Nanobody design against an archaeal formylmethanofuran dehydrogenase subunit E domain

The target is a formylmethanofuran dehydrogenase subunit E domain-containing protein from a Candidatus Bathyarchaeota archaeon.

Target sequence: MLISKFEETINPELLRVLRKARDFHGHMGPFLVIGVRAGLTGLRRLNVERGDLNLHATVWLKYSVPLSCIVDGVQISTGCTYGNKRLAVKDSDEIRVRIESRDGQVDIALHEATLNNLKLQVLGRKVCESELERLAYEIASIDEFELFKIQSGSCTTPISSR

Starting nanobody, numbered sequentially along the chain like the target: QVQLVESGGGLVQAGGSLRLSCAASGRTSSIFAVGWFRQAQGKEREFVATILWRLKHTYYTNSVKGRFTISRDDATNTVYLQMNSLKPEDTAIYYCAALLDYSRSGSRDEKDYDYWGQGTQVTVSS

Predicted complex (target, then binder):
Amino acid sequence: MLISKFEETINPELLRVLRKARDFHGHMGPFLVIGVRAGLTGLRRLNVERGDLNLHATVWLKYSVPLSCIVDGVQISTGCTYGNKRLAVKDSDEIRVRIESRDGQVDIALHEATLNNLKLQVLGRKVCESELERLAYEIASIDEFELFKIQSGSCTTPISSR
Amino acid sequence: QVQLVESGGGLVQAGGSLRLSCAASGRTSSIFAVGWFRQAQGKEREFVATILWRLKHTYYTNSVKGRFTISRDDATNTVYLQMNSLKPEDTAIYYCAALLDYSRSGSRDEKDYDYWGQGTQVTVSS
């Protein structure tokens, strides 16, 4: 994965986390990658390390496969898990991830057009493993601001325009 | 085992429009992205635009943003480059290319692309 210049085009850190997520989750799907990327975006925007004891994650979604695969991605990327009580999952018609630290928070959602297209690709039919993997890598290759709507807040002054 | 056939090039006056087509055939389910590249005489080939095959996210070089639009027709597996507000500096041979290796894709580097069309000339006169 890290041997050729092609692998250097996708962020090597992202590839490393995706391998861990795949091993944990059991396959490589687009919603898993969304969860991984949302978690990593949150850590970067808050300037905090994975596994920080002050981190908390909340995921809003309808708790059903394949959407719920986002939860595994967030857990792996942030170290906020159901087991260590730093992850909450809330039932919702919209999909949103919030990453919180001592000093601020960030909300991360998909652009509506991207979410709708992705649903058309994966809902309502059986999709073979290789097609899911191709969709997952398309998600991995999309620029962050083209993939996500990102809103930030802080304890002292909102930084909030995106 | 992907074949790409470009069409739509030609001579156009500055300010005009042109639409390039890239018809993909063969093992099109293996495609990850399709890009357009261009090479002006005496210059290196440069990236113009790319589209992800399934999710259709698009990326453009800065000099064409707002003027060029890349798109894909699912029914015919044809990728289009709509070029508006053309300038003499857009004069080049335009190449369509397909990228298949989704595990290492950058989609903007020509060295990542596996299959190439023959090219089509676009000439913009002042």

All structures and outcomes described here are computed, and none is measured by experiment.

Trial 1. Y102V leaves predicted binding essentially unchanged. In the binder's CDR3, Y102 packs against target E133, R134 and Y137, whereas valine keeps only Y137. The pose shifts, bringing binder R104 against target T9 and binder D114 into a salt bridge with target K5, which may offset the loss. The starting design remains the baseline.

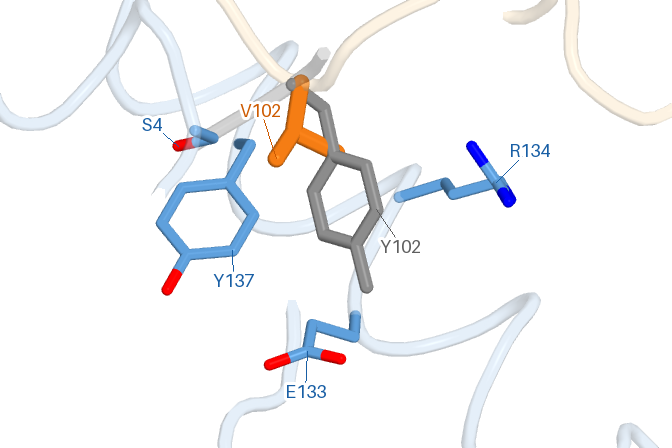
Y102V near target S4, E133, R134 and Y137, with the old side chain in gray, the new one in orange and target residues in blue. Here and below, any dashes link polar atoms that lie close in one sampled model; the text counts only contacts that most of the models share.

Trial 2. S30F/L55W/R108F is expected to reduce affinity sharply, and no reliable pose emerges. Binder L55, in CDR2, nestles among target N117, L118, L135, E138 and I139, with backbone hydrogen bonds to N117 and E138. Binder S30 only grazes target R134, and R108 has no lasting contact. Crowding by tryptophan is a plausible cause, though the mutations are not separated.

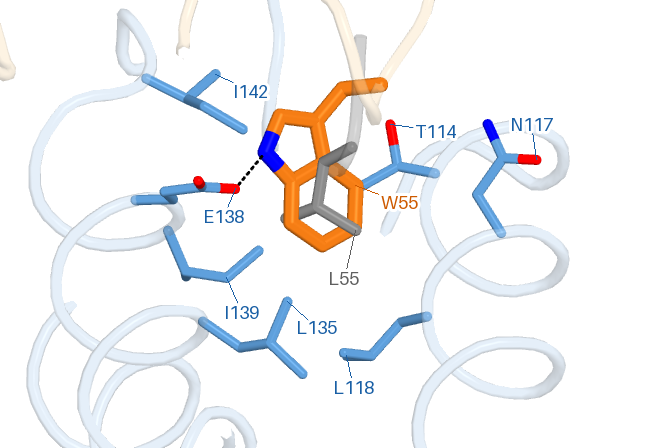
L55W among target T114, N117, L118, L135, E138, I139 and I142.

Trial 3. L55H/H57V/D112V underperforms badly in silico, with no dependable placement of the binder. It puts a polar ring into the largely hydrophobic site of L55 and removes the side chain with which binder H57 hydrogen-bonds to target T114 and packs on I142. Either could matter, while binder D112 has no steady contact to lose.

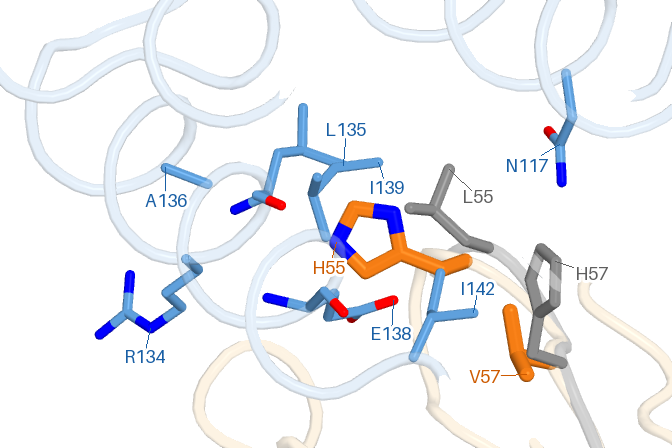
L55H/H57V laid onto the baseline pose, beside target N117, R134, L135, E138, I139 and I142.

Trial 4. With L55F/S105W/R108K, the modelled interface deteriorates severely and the pose becomes uncertain. Phenylalanine is hydrophobic like leucine, but its rigid ring may fit poorly between target L118, L135 and I139. Tryptophan also adds bulk where binder S105 merely brushes target T9 and I10, so the cause is unresolved.

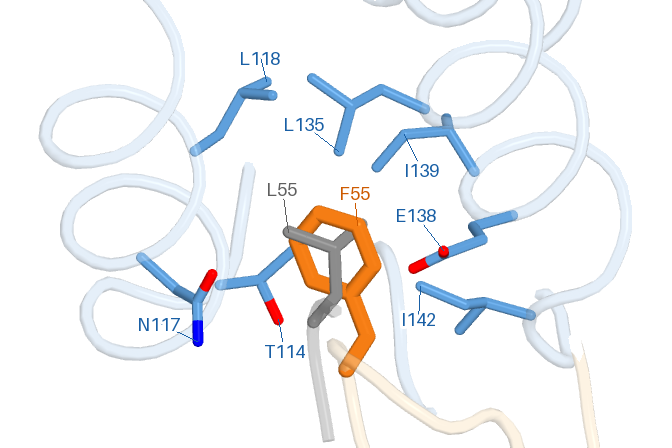
L55F surrounded by target T114, N117, L118, L135, E138, I139 and I142.

Trial 5. L55M makes no appreciable difference to predicted binding. Methionine keeps the backbone hydrogen bonds to target N117 and E138, still packs on L118, L135 and I139, and also reaches T114 and I142. A flexible, nonpolar chain appears able to stand in for leucine, but the baseline retains L55.

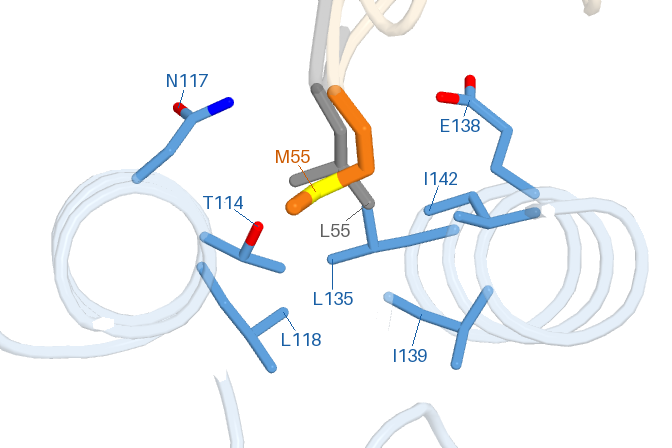
L55M with target T114, N117, L118, L135, E138, I139 and I142.

Trial 6. L52W/R104S/D112Y is predicted to destabilize the complex greatly, leaving no credible pose. Of these binder positions, only L52 in CDR2 has steady contacts, against target E138 and I142. Tryptophan may be too large there, although the CDR3 mutations could contribute.

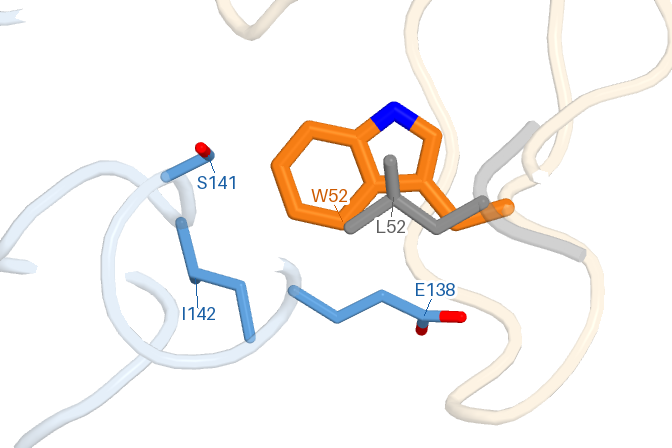
L52W next to target E138, S141 and I142.

Trial 7. L55N strongly reduces predicted binding, and the binder cannot be placed with confidence. Asparagine is close to leucine in size, so bulk is an unlikely explanation. Its polar amide is probably a poor partner for target L118, L135 and I139.

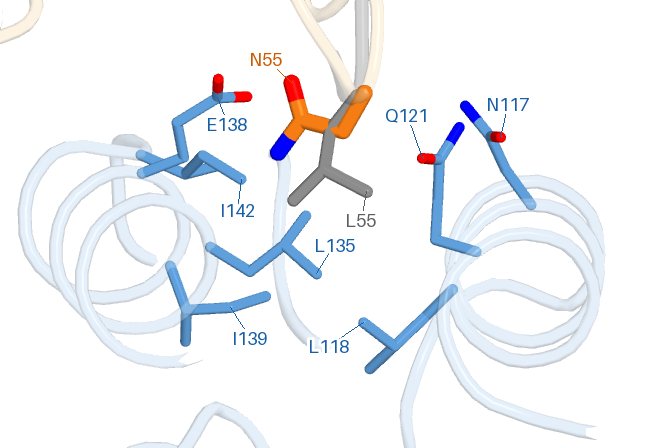
L55N laid onto the baseline pose, among target N117, L118, Q121, L135, E138, I139 and I142.

Trial 8. S30D/Y102V/G106P is expected to enhance affinity and becomes the baseline. In CDR1, D30 gains a backbone hydrogen bond with target R134 and places a negative charge near that arginine. Binder V102 packs on target R134 and Y137. Binder P106 rests on target S141, where glycine only skimmed T9, and may stiffen CDR3. Since Y102V alone is neutral, the gain probably involves one or both of the other mutations.

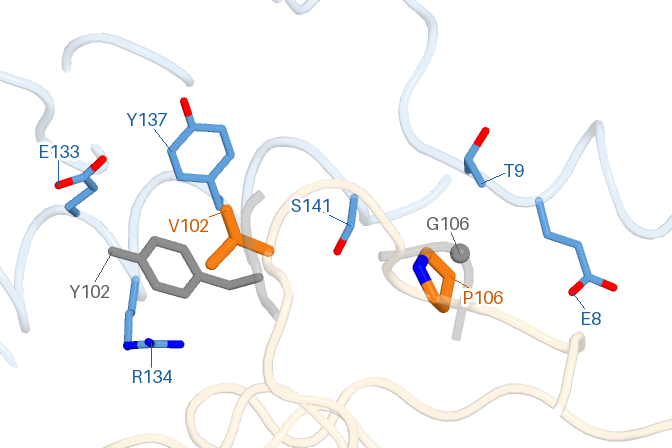
Y102V/G106P near target E8, T9, E133, R134, Y137 and S141.

Trial 9. S105P underperforms the baseline in silico. Proline packs on target I10, which serine only grazes, but binder R108 loses its contact with target E8. Another proline directly before P106 may restrict the loop too much.

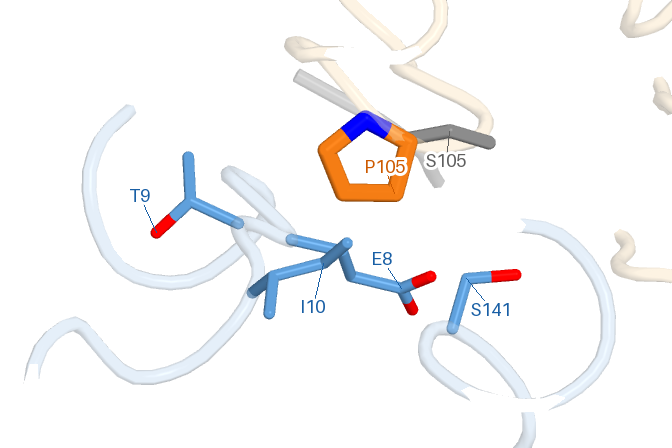
S105P beside target E8, T9, I10 and S141.

Trial 10. L55Y is expected to cause a large drop in affinity and yields no trustworthy pose. The bulky, hydroxyl-tipped ring seems unable to reproduce leucine's fit against target L118, L135 and I139. This single mutation supports the suspicion about aromatics in trials 2 and 4.

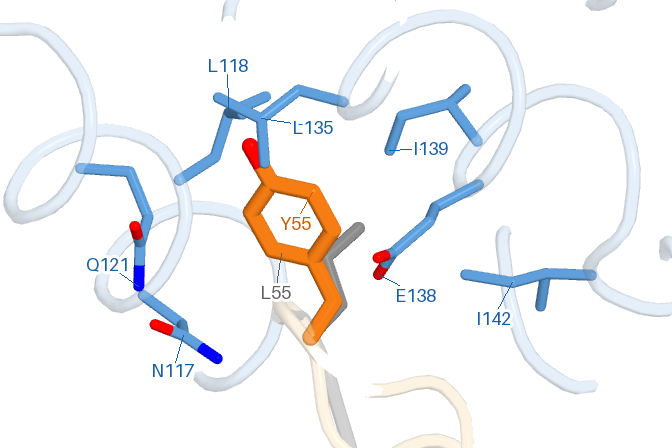
L55Y laid onto the baseline pose, with target N117, L118, Q121, L135, E138, I139 and I142.

Trial 11. L55H is predicted to destabilize the complex severely, again without a settled pose. Histidine is both rigid and polar, which probably suits the nonpolar site around target L135 and I139 poorly. This mutation could by itself account for trial 3.

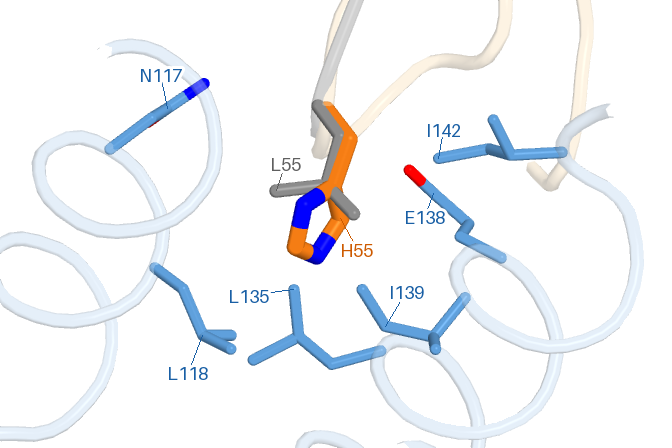
L55H laid onto the baseline pose, near target N117, L118, L135, E138, I139 and I142.

Trial 12. Under D30Y/L100M/S103D, predicted binding falls steeply. Binder positions 30 and 100 keep their backbone hydrogen bonds with target R134, and Y30 adds packing there, but the nearby negative charge is gone. Binder residue 103 trades glancing contact with target T9 and I10 for L15. Binder P106 gains target F6 while R108 loses target E8. These modest changes do not clearly explain so large a decline.

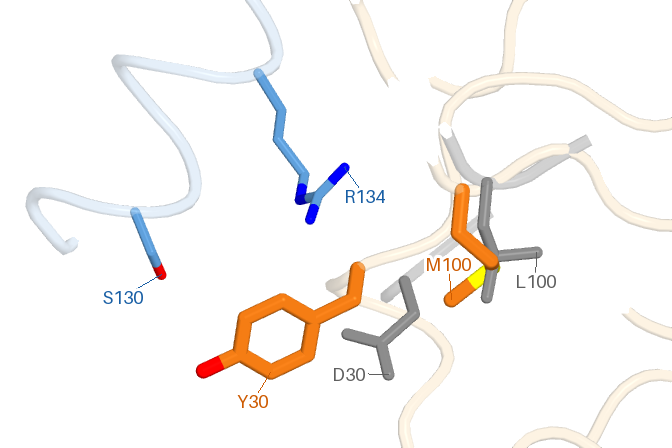
D30Y/L100M near target S130 and R134.

Trial 13. S29G reduces predicted binding. Serine in CDR1 lies at the fringe of target E131 and R134, and glycine stays only near R134. Binder D30 actually gains a salt bridge with R134, so the contacts do not explain the loss. Added loop flexibility is one possibility.

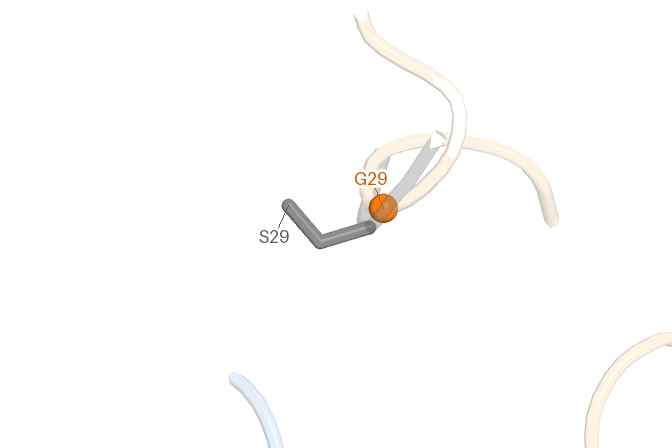
S29G, with no target residue close enough to be drawn.

Trial 14. R104G outperforms the baseline in silico and replaces it. Arginine only brushes target T9, whereas glycine forms a backbone hydrogen bond with it. The pose shifts: binder D101 and V102 gain packing on target L2 and M1 respectively, and binder D30 forms a salt bridge with target R134. Binder L100 gives up its bond to R134, and R108 leaves target E8. Removing the long side chain probably lets CDR3 settle against the target's N-terminal segment.

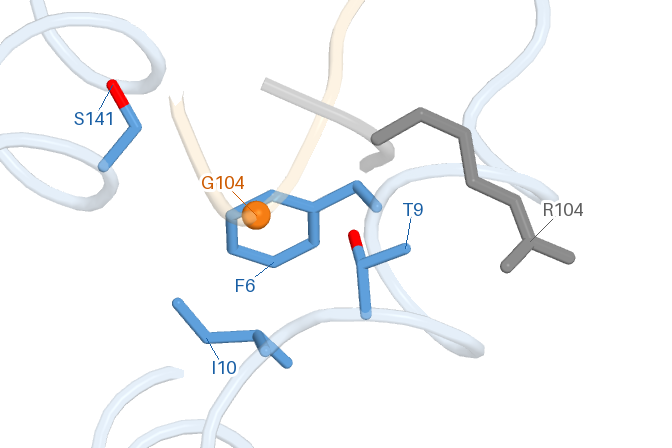
R104G near target F6, T9, I10 and S141, with the old binder laid onto the new pose.

Trial 15. D101Y/G104F/S105M makes the modelled interface deteriorate drastically. In a shifted pose, binder residue 101 moves from target M1 and L2 to K5, F104 packs on target N11 instead of bonding to T9, and M105 finds no steady partner. Binder V102 loses target M1, I3 and its backbone bond with F6. Together, the larger side chains seem to pry the loop away.

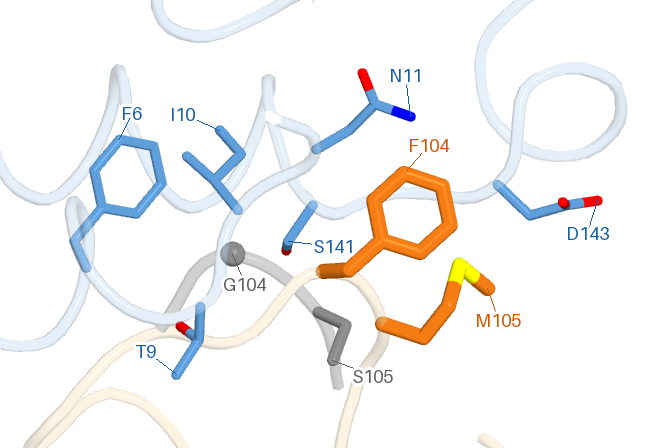
G104F/S105M near target F6, T9, I10, N11, S141 and D143.

Trial 16. V102R is expected to weaken affinity greatly. In this baseline, valine packs among target M1, I3, F6 and Y137. Arginine keeps only F6, including the backbone-to-backbone hydrogen bond, and binder D112 loses its backbone bond with target K5. A long, charged side chain appears ill suited to this hydrophobic patch.

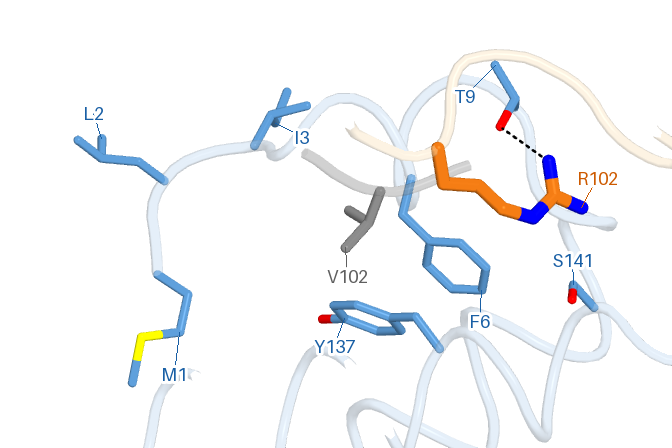
V102R among target M1, L2, I3, F6, T9, Y137 and S141.

Trial 17. T58P/L100V/D112E improves predicted binding and is carried forward. Binder position 58 has no steady contact before or after, position 100 exchanges a faint contact with target K5 for one with R134, and E112 preserves the backbone bond with K5. Binder H57 switches its hydrogen bond from target T114 to E146, and P106 leaves target S141. The effect may come from loop shape, but no single mutation can be credited.

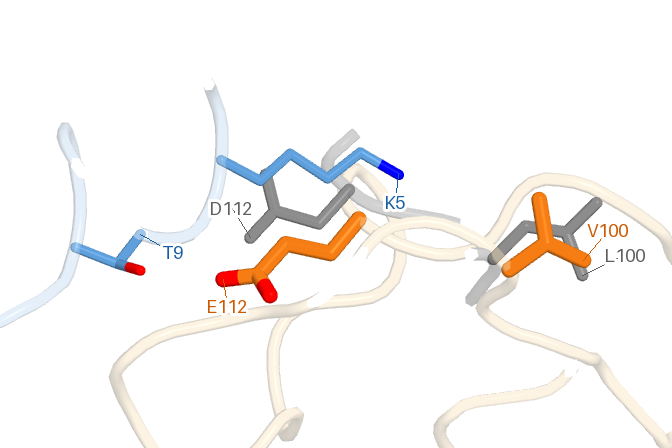
D112E/L100V near target K5 and T9.

The best design carries S30D/T58P/L100V/Y102V/R104G/G106P/D112E. It far outperforms the start in silico, and its interface is predicted with confidence.

Final sequence: QVQLVESGGGLVQAGGSLRLSCAASGRTSDIFAVGWFRQAQGKEREFVATILWRLKHPYYTNSVKGRFTISRDDATNTVYLQMNSLKPEDTAIYYCAALVDVSGSPSRDEKEYDYWGQGTQVTVSS

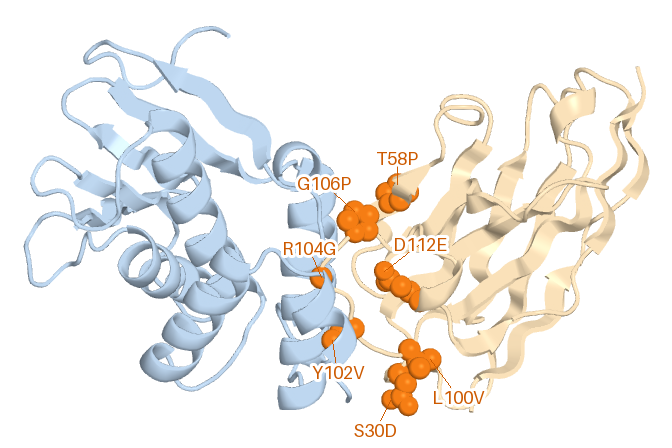
The final complex, with the target in pale blue, the binder in pale orange and the side chains that differ from the start as orange spheres.

The predictions favor keeping the CDR2 core. Binder position 55 needs a nonpolar, aliphatic side chain, leucine or methionine, against target L118, L135 and I139, while asparagine and aromatic rings are disfavored. Around it, binder R54 forms salt bridges with target E131 and E138, L52 packs on target E138 and I142, and H57 and Y59 hydrogen-bond to target E146 and the D143 backbone respectively. In CDR1, F32 covers target Y137, E138 and S141. R54, Y59 and F32 are never varied, so their importance is inferred from contacts alone.

In CDR3, the modelled target prefers a close approach to its N-terminal segment, with a compact hydrophobe at binder 102 against target M1, I3, F6 and Y137, and glycine at binder 104 beside target T9. The favored design also sets acidic residues against the target's basic ones, D30 at R134 and D101 and D114 at K5. The predictions argue against arginine at 102, proline at 105 next to P106, glycine at 29, and loading positions 101, 104 and 105 together with large side chains.